Client: The target is an ABM domain-containing protein from bacteria: MIQISGTIKLGRTIDAATRKAIVEMVRASRAEDGCLDYTFASDIADPDTLILFERWRDRAALDAHGQSEHMAEFQKVMAANPPQSRDLRIYETDDGQPLG

The starting nanobody, numbered sequentially, is: EVQLVESGGGLVQPGGSLRLSCAASGFPLSTSPVSWVRQAPGKGLEWIGRIGFYGYTDYNPSLKSLVTISRDNSKNTLYLQMNSLRAEDTATYYCARLNVKKKVMDYWGQGTTVTVSS

A model of the two together, with the target as the first chain:
């Protein structure tokens, strides 16, 4: 199982086009075969920082995500207004132990 | 139009190092797995490794200690760093893009030739 997580510092307030593109990307990514989780969230303490969390069944699923049409459309929007910085990490891991 | 162009090949002495480049156009390298593949004279194709989405790399286990694949997204260019070269590393080196849906390499470069000789 592949986890990707980290932060994306926008350096600016998110505009309507970027917000819409993120919503469409999230919904399309969640519908992919092999997508276990896909979420963008705002950091409550720093709302111009986005938190990204993804889980994929395997590397083939992640590669298909990278070549998807919704990824291509998302990247066009983000290229128009690139983030200030990103700190994303990739992990090969298990499902983890539930905490109660 | 999708294109891949390799460069950086040439003559190198045994034990030396060489960095090959693969310039991509018509698609962003950040979205497609691209492999390095080589073909020694009179031999079949040998897969060296690939770089995938988010820059994740996989290598041929027999070559893993000798090669490093990296990418510069701002130049849309893939690199193959080769170290401790031997005569058996003499080959034409290609980069090729994986179409993940079809499970085939759909675009290939013309290749760059590396000769390891004294």
């Amino acid at each position: 199982m592949i986890q990707i997580s980290g932060t994306i510092k926008l350096g600016r307030t998110i505009d309507a086009a970027t917000r819409k593109a993120i919503v469409e990307m999230v919904r399309a990514s969640r519908a992919e075969d092999g997508c276990l989780d896909y979420t963008f969230a705002s950091d409550i303490a720093d709302p111009d920082t986005l938190i990204l969390f993804e889980r994929w069944r395997d590397r083939a699923a992640l590669d298909a995500h990278g070549q998807s049409e919704h990824m291509a459309e998302f990247q066009k929007v983000m290229a128009a207004n690139p983030p200030q910085s990103r700190d994303l990490r990739i992990y090969e891991t298990d499902d983890g132990q539930p905490l109660g | 139009e999708v294109q891949l162009v390799e460069s950086g090949g040439g003559l190198v002495q045994p034990g030396g190092s060489l960095r090959l480049s693969c310039a991509a156009s018509g698609f962003p390298l950040s979205t497609s797995p691209v492999s390095w593949v080589r073909q020694a004279p009179g031999k079949g194709l040998e897969w060296i490794g690939r770089i995938g989405f988010y820059g994740y790399t996989d290598y041929n286990p027999s070559l893993k200690s000798l090669v490093t694949i990296s990418r510069d997204n701002s130049k849309n260019t893939l690199y193959l760093q080769m170290n401790s070269l031997r005569a058996e590393d003499t080959a034409t080196y290609y980069c090729a893009r994986l179409n993940v849906k079809k499970k085939v390499m759909d675009y290939w470069g013309q290749g760059t030739t590396v000769t390891v000789s004294s």

Consultant: Every structure and binding outcome here is a computed prediction, not a measurement.

Client: Would R50P with Y56A strengthen the binder's grip?

Consultant: No, the predicted grip weakens. In the parent, the best design so far, Arg50 forms a salt bridge with target Asp63, while Tyr56 rests against target Arg59 and Ile90 and hydrogen-bonds to Glu92. The variant cannot be placed reliably, and either loss could be responsible.

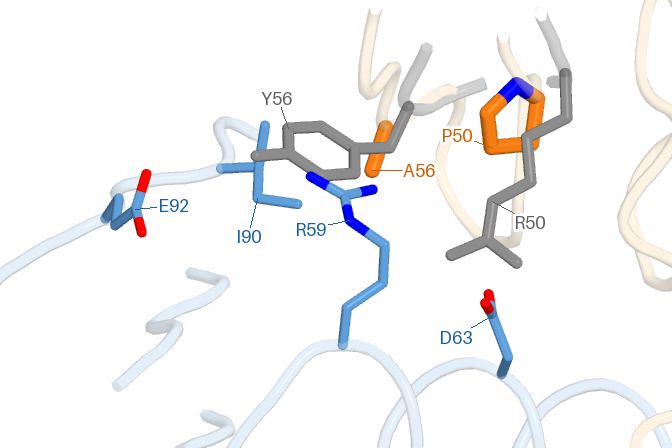
R50P and Y56A, with old side chains gray, new ones orange, and target Arg59, Asp63, Ile90 and Glu92 blue. Only one of the repeated predictions is pictured each time, with dashes for its possible hydrogen bonds; the discussion ignores those that don't recur across predictions.

Client: I only have budget for improvements. Does Y56F with V100A qualify?

Consultant: It doesn't; predicted binding is flat. Phe56 keeps its packing but lacks the hydroxyl that bonds to target Glu92. Ala100 packs less, yet still touches target Asp63 and Ala64 and keeps the backbone hydrogen bond to Gln67.

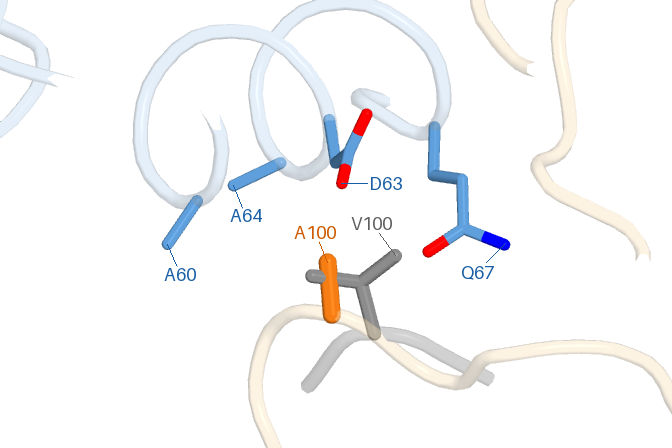
V100A beside target Asp63, Ala64 and Gln67.

Client: Would T31I with P33A mature affinity?

Consultant: No, modelled affinity erodes. Binder Thr31 only grazes the target, whereas Pro33 lies against target Asp63 and Gln67. Losing that rigid ring may loosen CDR1, but there is no dependable pose, and the changes aren't separated.

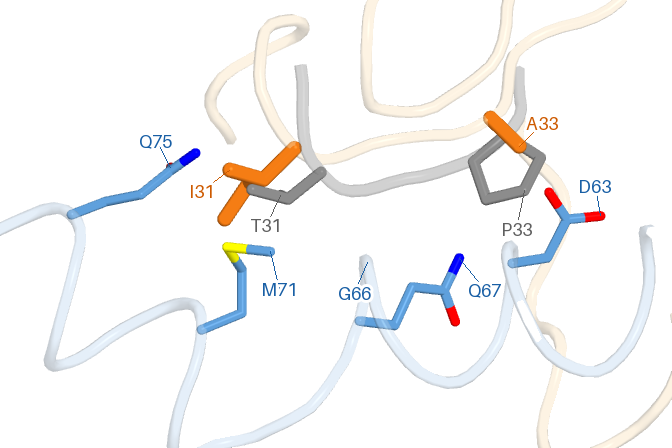
T31I and P33A near target Asp63, Gly66 and Gln67.

Client: True or false: Y56F alone would favor binding.

Consultant: False; predicted binding is about the same. Phe56 touches target Arg59, Ile90 and Glu92 without the hydrogen bond, suggesting that bond contributes little.

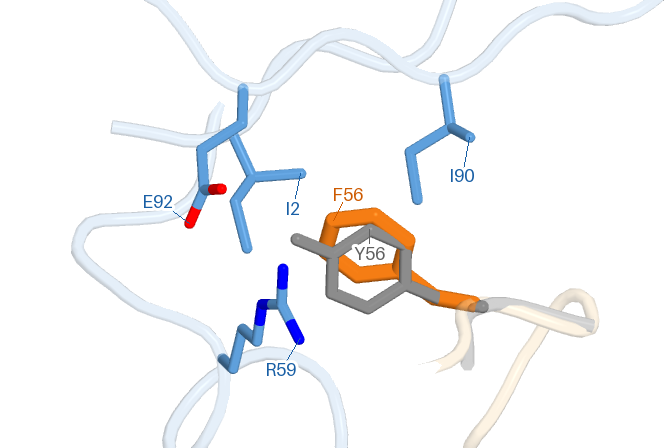
Y56F beside target Arg59, Ile90 and Glu92.

Client: Where does Y56W with L98D stand?

Consultant: Level with the parent in predicted binding. The larger Trp56 reaches target Ile2 but gives up the Glu92 bond. Asp98 bonds to target Gln67 through the backbone, as leucine does. Elsewhere, binder Phe53 gains a backbone bond to target Asp63 while binder Tyr54 loses packing, perhaps an even trade.

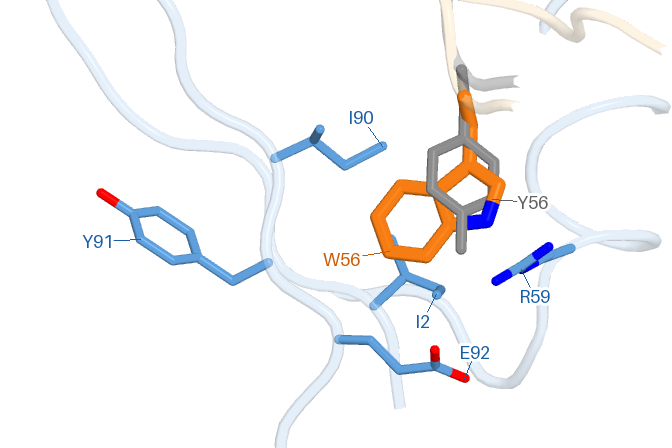
Y56W beside target Ile2, Arg59 and Ile90.

Client: Would Y56H strengthen the grip?

Consultant: No, computed binding stays roughly where it was. The smaller, polar His56 keeps only target Ile90, losing Arg59 and Glu92. This position seems to accept quite different rings.

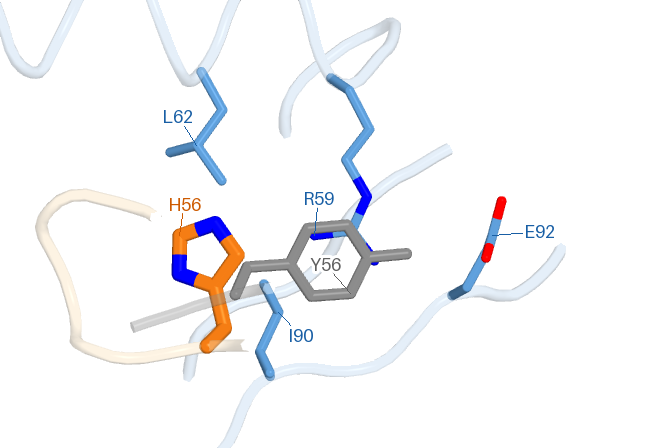
Y56H near target Arg59, Ile90 and Glu92.

Client: Does P33A with Y56F earn a place in my budget?

Consultant: It doesn't; predicted binding goes down, and no trustworthy pose emerges. Since Y56F alone is neutral, the likely cause is removing binder Pro33 from against target Asp63 and Gln67.

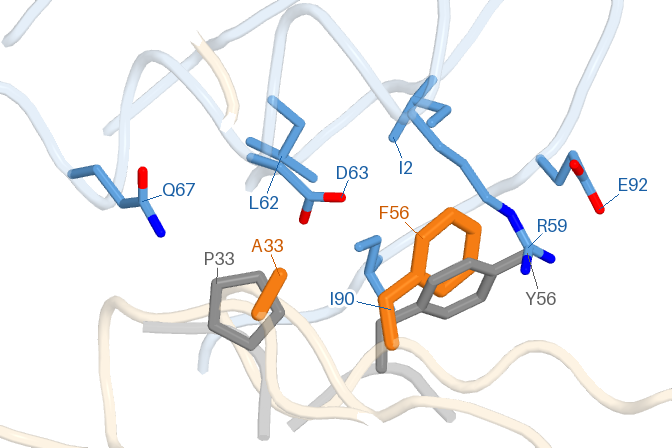
P33A and Y56F with target Arg59, Asp63, Gln67 and Ile90.

Client: Would F53L with V100A count as affinity-maturing?

Consultant: Yes, predicted affinity matures, and this design becomes the parent. In CDR2, Leu53 keeps the packing on target Leu62, Gly66 and Met71, dropping His65. Ala100 in CDR3 retains its backbone bond to target Gln67. Smaller hydrophobic side chains may fit this helical surface better, though neither change is tested alone.

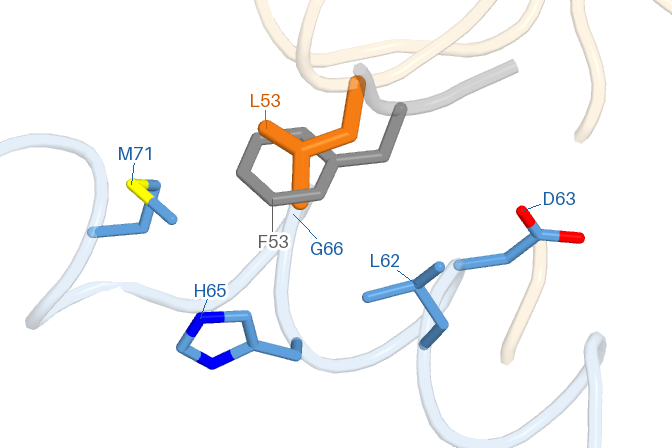
F53L among target Leu62, His65, Gly66 and Met71.

Client: True or false: S32N would favor binding.

Consultant: True, as modelled, and it carries forward. Binder Ser32 already hydrogen-bonds to target Gln67. Asn32 keeps a bond and also packs against that residue, so the longer amide probably makes a closer fit.

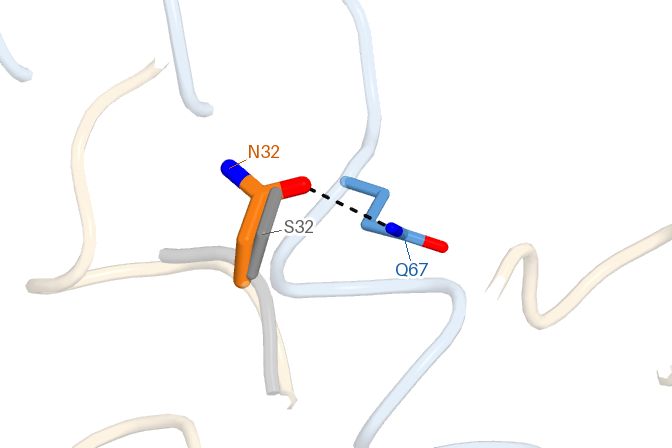
S32N beside target Gln67.

Client: Where does N32H with N99V stand against this parent?

Consultant: Far behind in predicted binding, with no reliable placement. Histidine may not reproduce the fit of Asn32 against target Gln67. Binder Asn99 only brushes that glutamine, but a branched valine could disturb CDR3, so either change might matter.

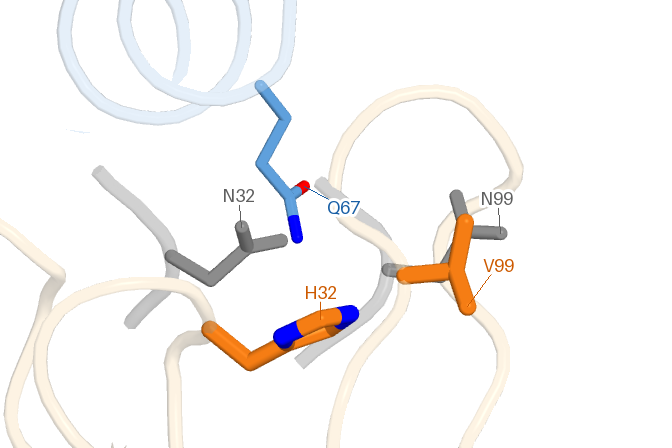
N32H and N99V around target Gln67.

Client: Would Y54R tighten the grip?

Consultant: No, it greatly weakens the predicted grip. Binder Tyr54 nestles against target Ile4, Glu54 and Leu88, hydrogen-bonding to the glutamate. Arginine might seem a natural partner for that acid, but the variant has no credible pose. The hydrophobic neighbors probably suit an aromatic ring better than a charge.

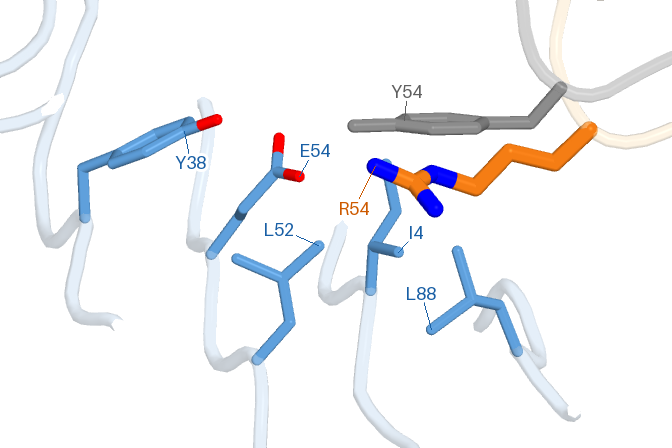
Y54R laid onto the parent's pose, near target Ile4, Glu54 and Leu88.

Client: Does A100W qualify for the budget?

Consultant: It doesn't; computed binding falls sharply. Binder Ala100 sits against target Asp63 and Ala64, whereas Trp100 meets target Ile2, Ile90, Tyr91 and Glu92 in a different pose. The bulky ring presumably cannot fit against the helix.

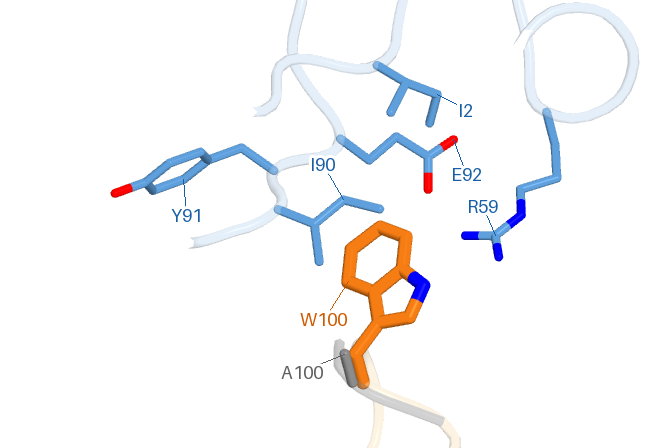
A100W, with the parent laid onto the new pose, near target Ile2, Ile90, Tyr91 and Glu92.

Client: Would P33A with G52Y mature affinity?

Consultant: No, expected affinity erodes badly. Binder Gly52 hardly reaches the target, and Tyr52 adds a hydrogen bond to target Arg59 and packing on Leu62. However, Ala33 nearly abandons proline's contacts with target Asp63 and Gln67. That loss may outweigh the gains, and replacing glycine could also strain CDR2.

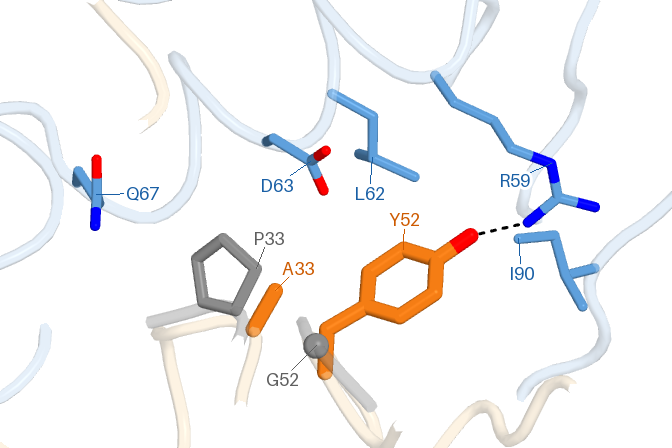
P33A and G52Y with target Arg59, Leu62, Asp63 and Gln67.

Client: True or false: R97N would favor binding.

Consultant: False; it is predicted to disfavor binding. Both residues at this CDR3 position merely skim target Gln67, so the contacts don't explain the drop.

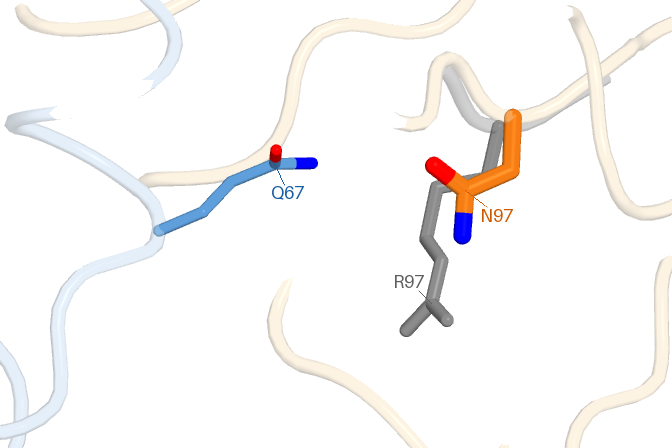
R97N near target Gln67.

Client: Where does Y56L with L98D stand?

Consultant: Ahead of the parent in predicted binding, so both changes stay. Leu56 preserves the packing on target Arg59 and Ile90, though a backbone bond to Arg59 goes. Asp98 keeps the backbone bond to target Gln67.

Nearby, binder Leu53 gains a backbone bond to target Asp63, binder Tyr54 gains packing on target Leu62 and Ile90, and binder Arg50 no longer sits close to the like-charged target Arg59. Binder Thr31 loses contact with target Met71 and Gln75. Better CDR2 seating and less repulsion may explain the gain, but neither change can take sole credit.

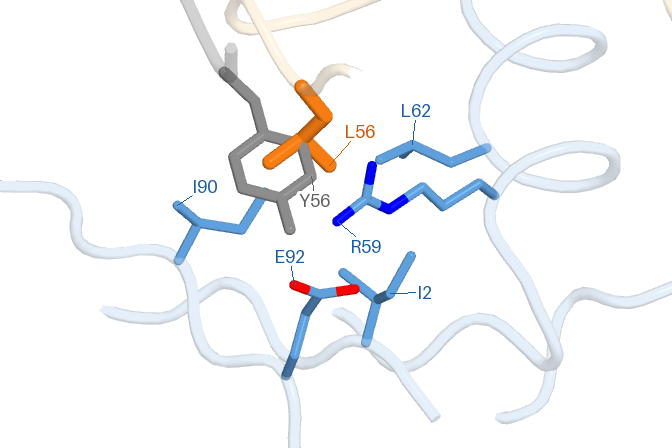
Y56L beside target Arg59, Leu62 and Ile90.

Client: Would P33R with G52K strengthen the grip?

Consultant: No, the modelled grip is far weaker, without a convincing pose. Binder Pro33 contacts target Asp63 and Gln67, and binder Gly52 lies just within reach of that aspartate. Positive charges could complement it, but these long side chains probably crowd the interface.

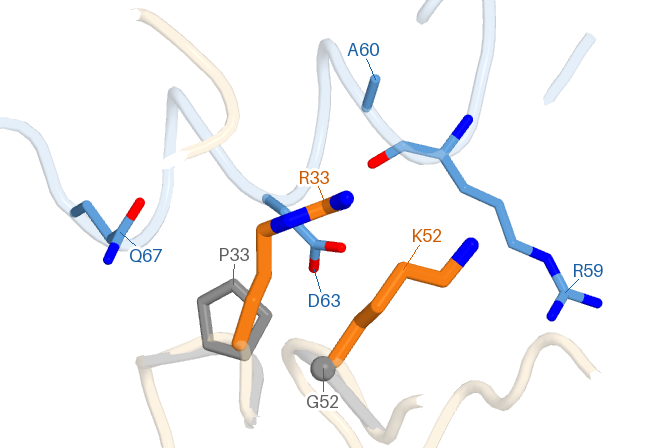
P33R and G52K laid onto the parent's pose, near target Arg59, Asp63 and Gln67.

Client: Which design is best overall?

Consultant: The one carrying S32N, F53L, Y56L, L98D and V100A. Its predicted binding is far better than the start's, with moderate confidence in the interface. Its sequence is: EVQLVESGGGLVQPGGSLRLSCAASGFPLSTNPVSWVRQAPGKGLEWIGRIGLYGLTDYNPSLKSLVTISRDNSKNTLYLQMNSLRAEDTATYYCARDNAKKKVMDYWGQGTTVTVSS

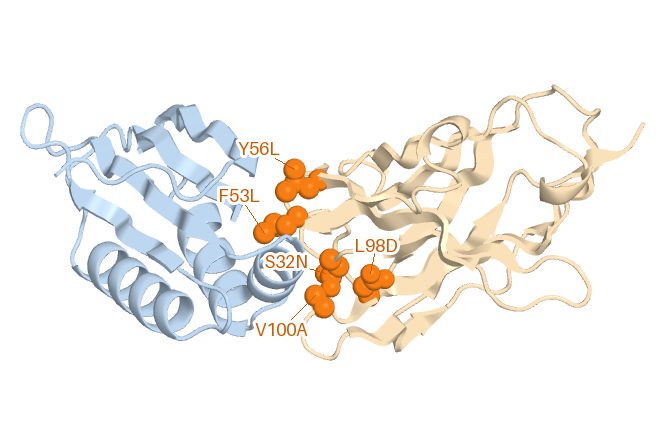
The final complex, target pale blue and binder pale orange, with side chains that differ from the start as orange spheres.

Client: What does this target want from a binder?

Consultant: The predictions favor compact side chains along the target helix from Leu62 to Gln67: proline at binder position 33, leucine at 53 and alanine at 100. Target Gln67 anchors the hydrogen bonding, with binder Asn32 and backbone bonds involving binder Asp98 and Ala100.

Toward the target's strands, they favor aromatic Tyr54 against target Ile4 and Ile90. Binder position 56 tolerates several side chains that pack on target Ile90, with leucine in the best design, while binder Asp58 supplies a salt bridge to target Arg59.

They argue against arginine at binder position 54, tryptophan at 100 and asparagine at 97. On evidence from paired changes, they also discourage replacing Pro33, enlarging Gly52, and combining R50P with Y56A or N32H with N99V.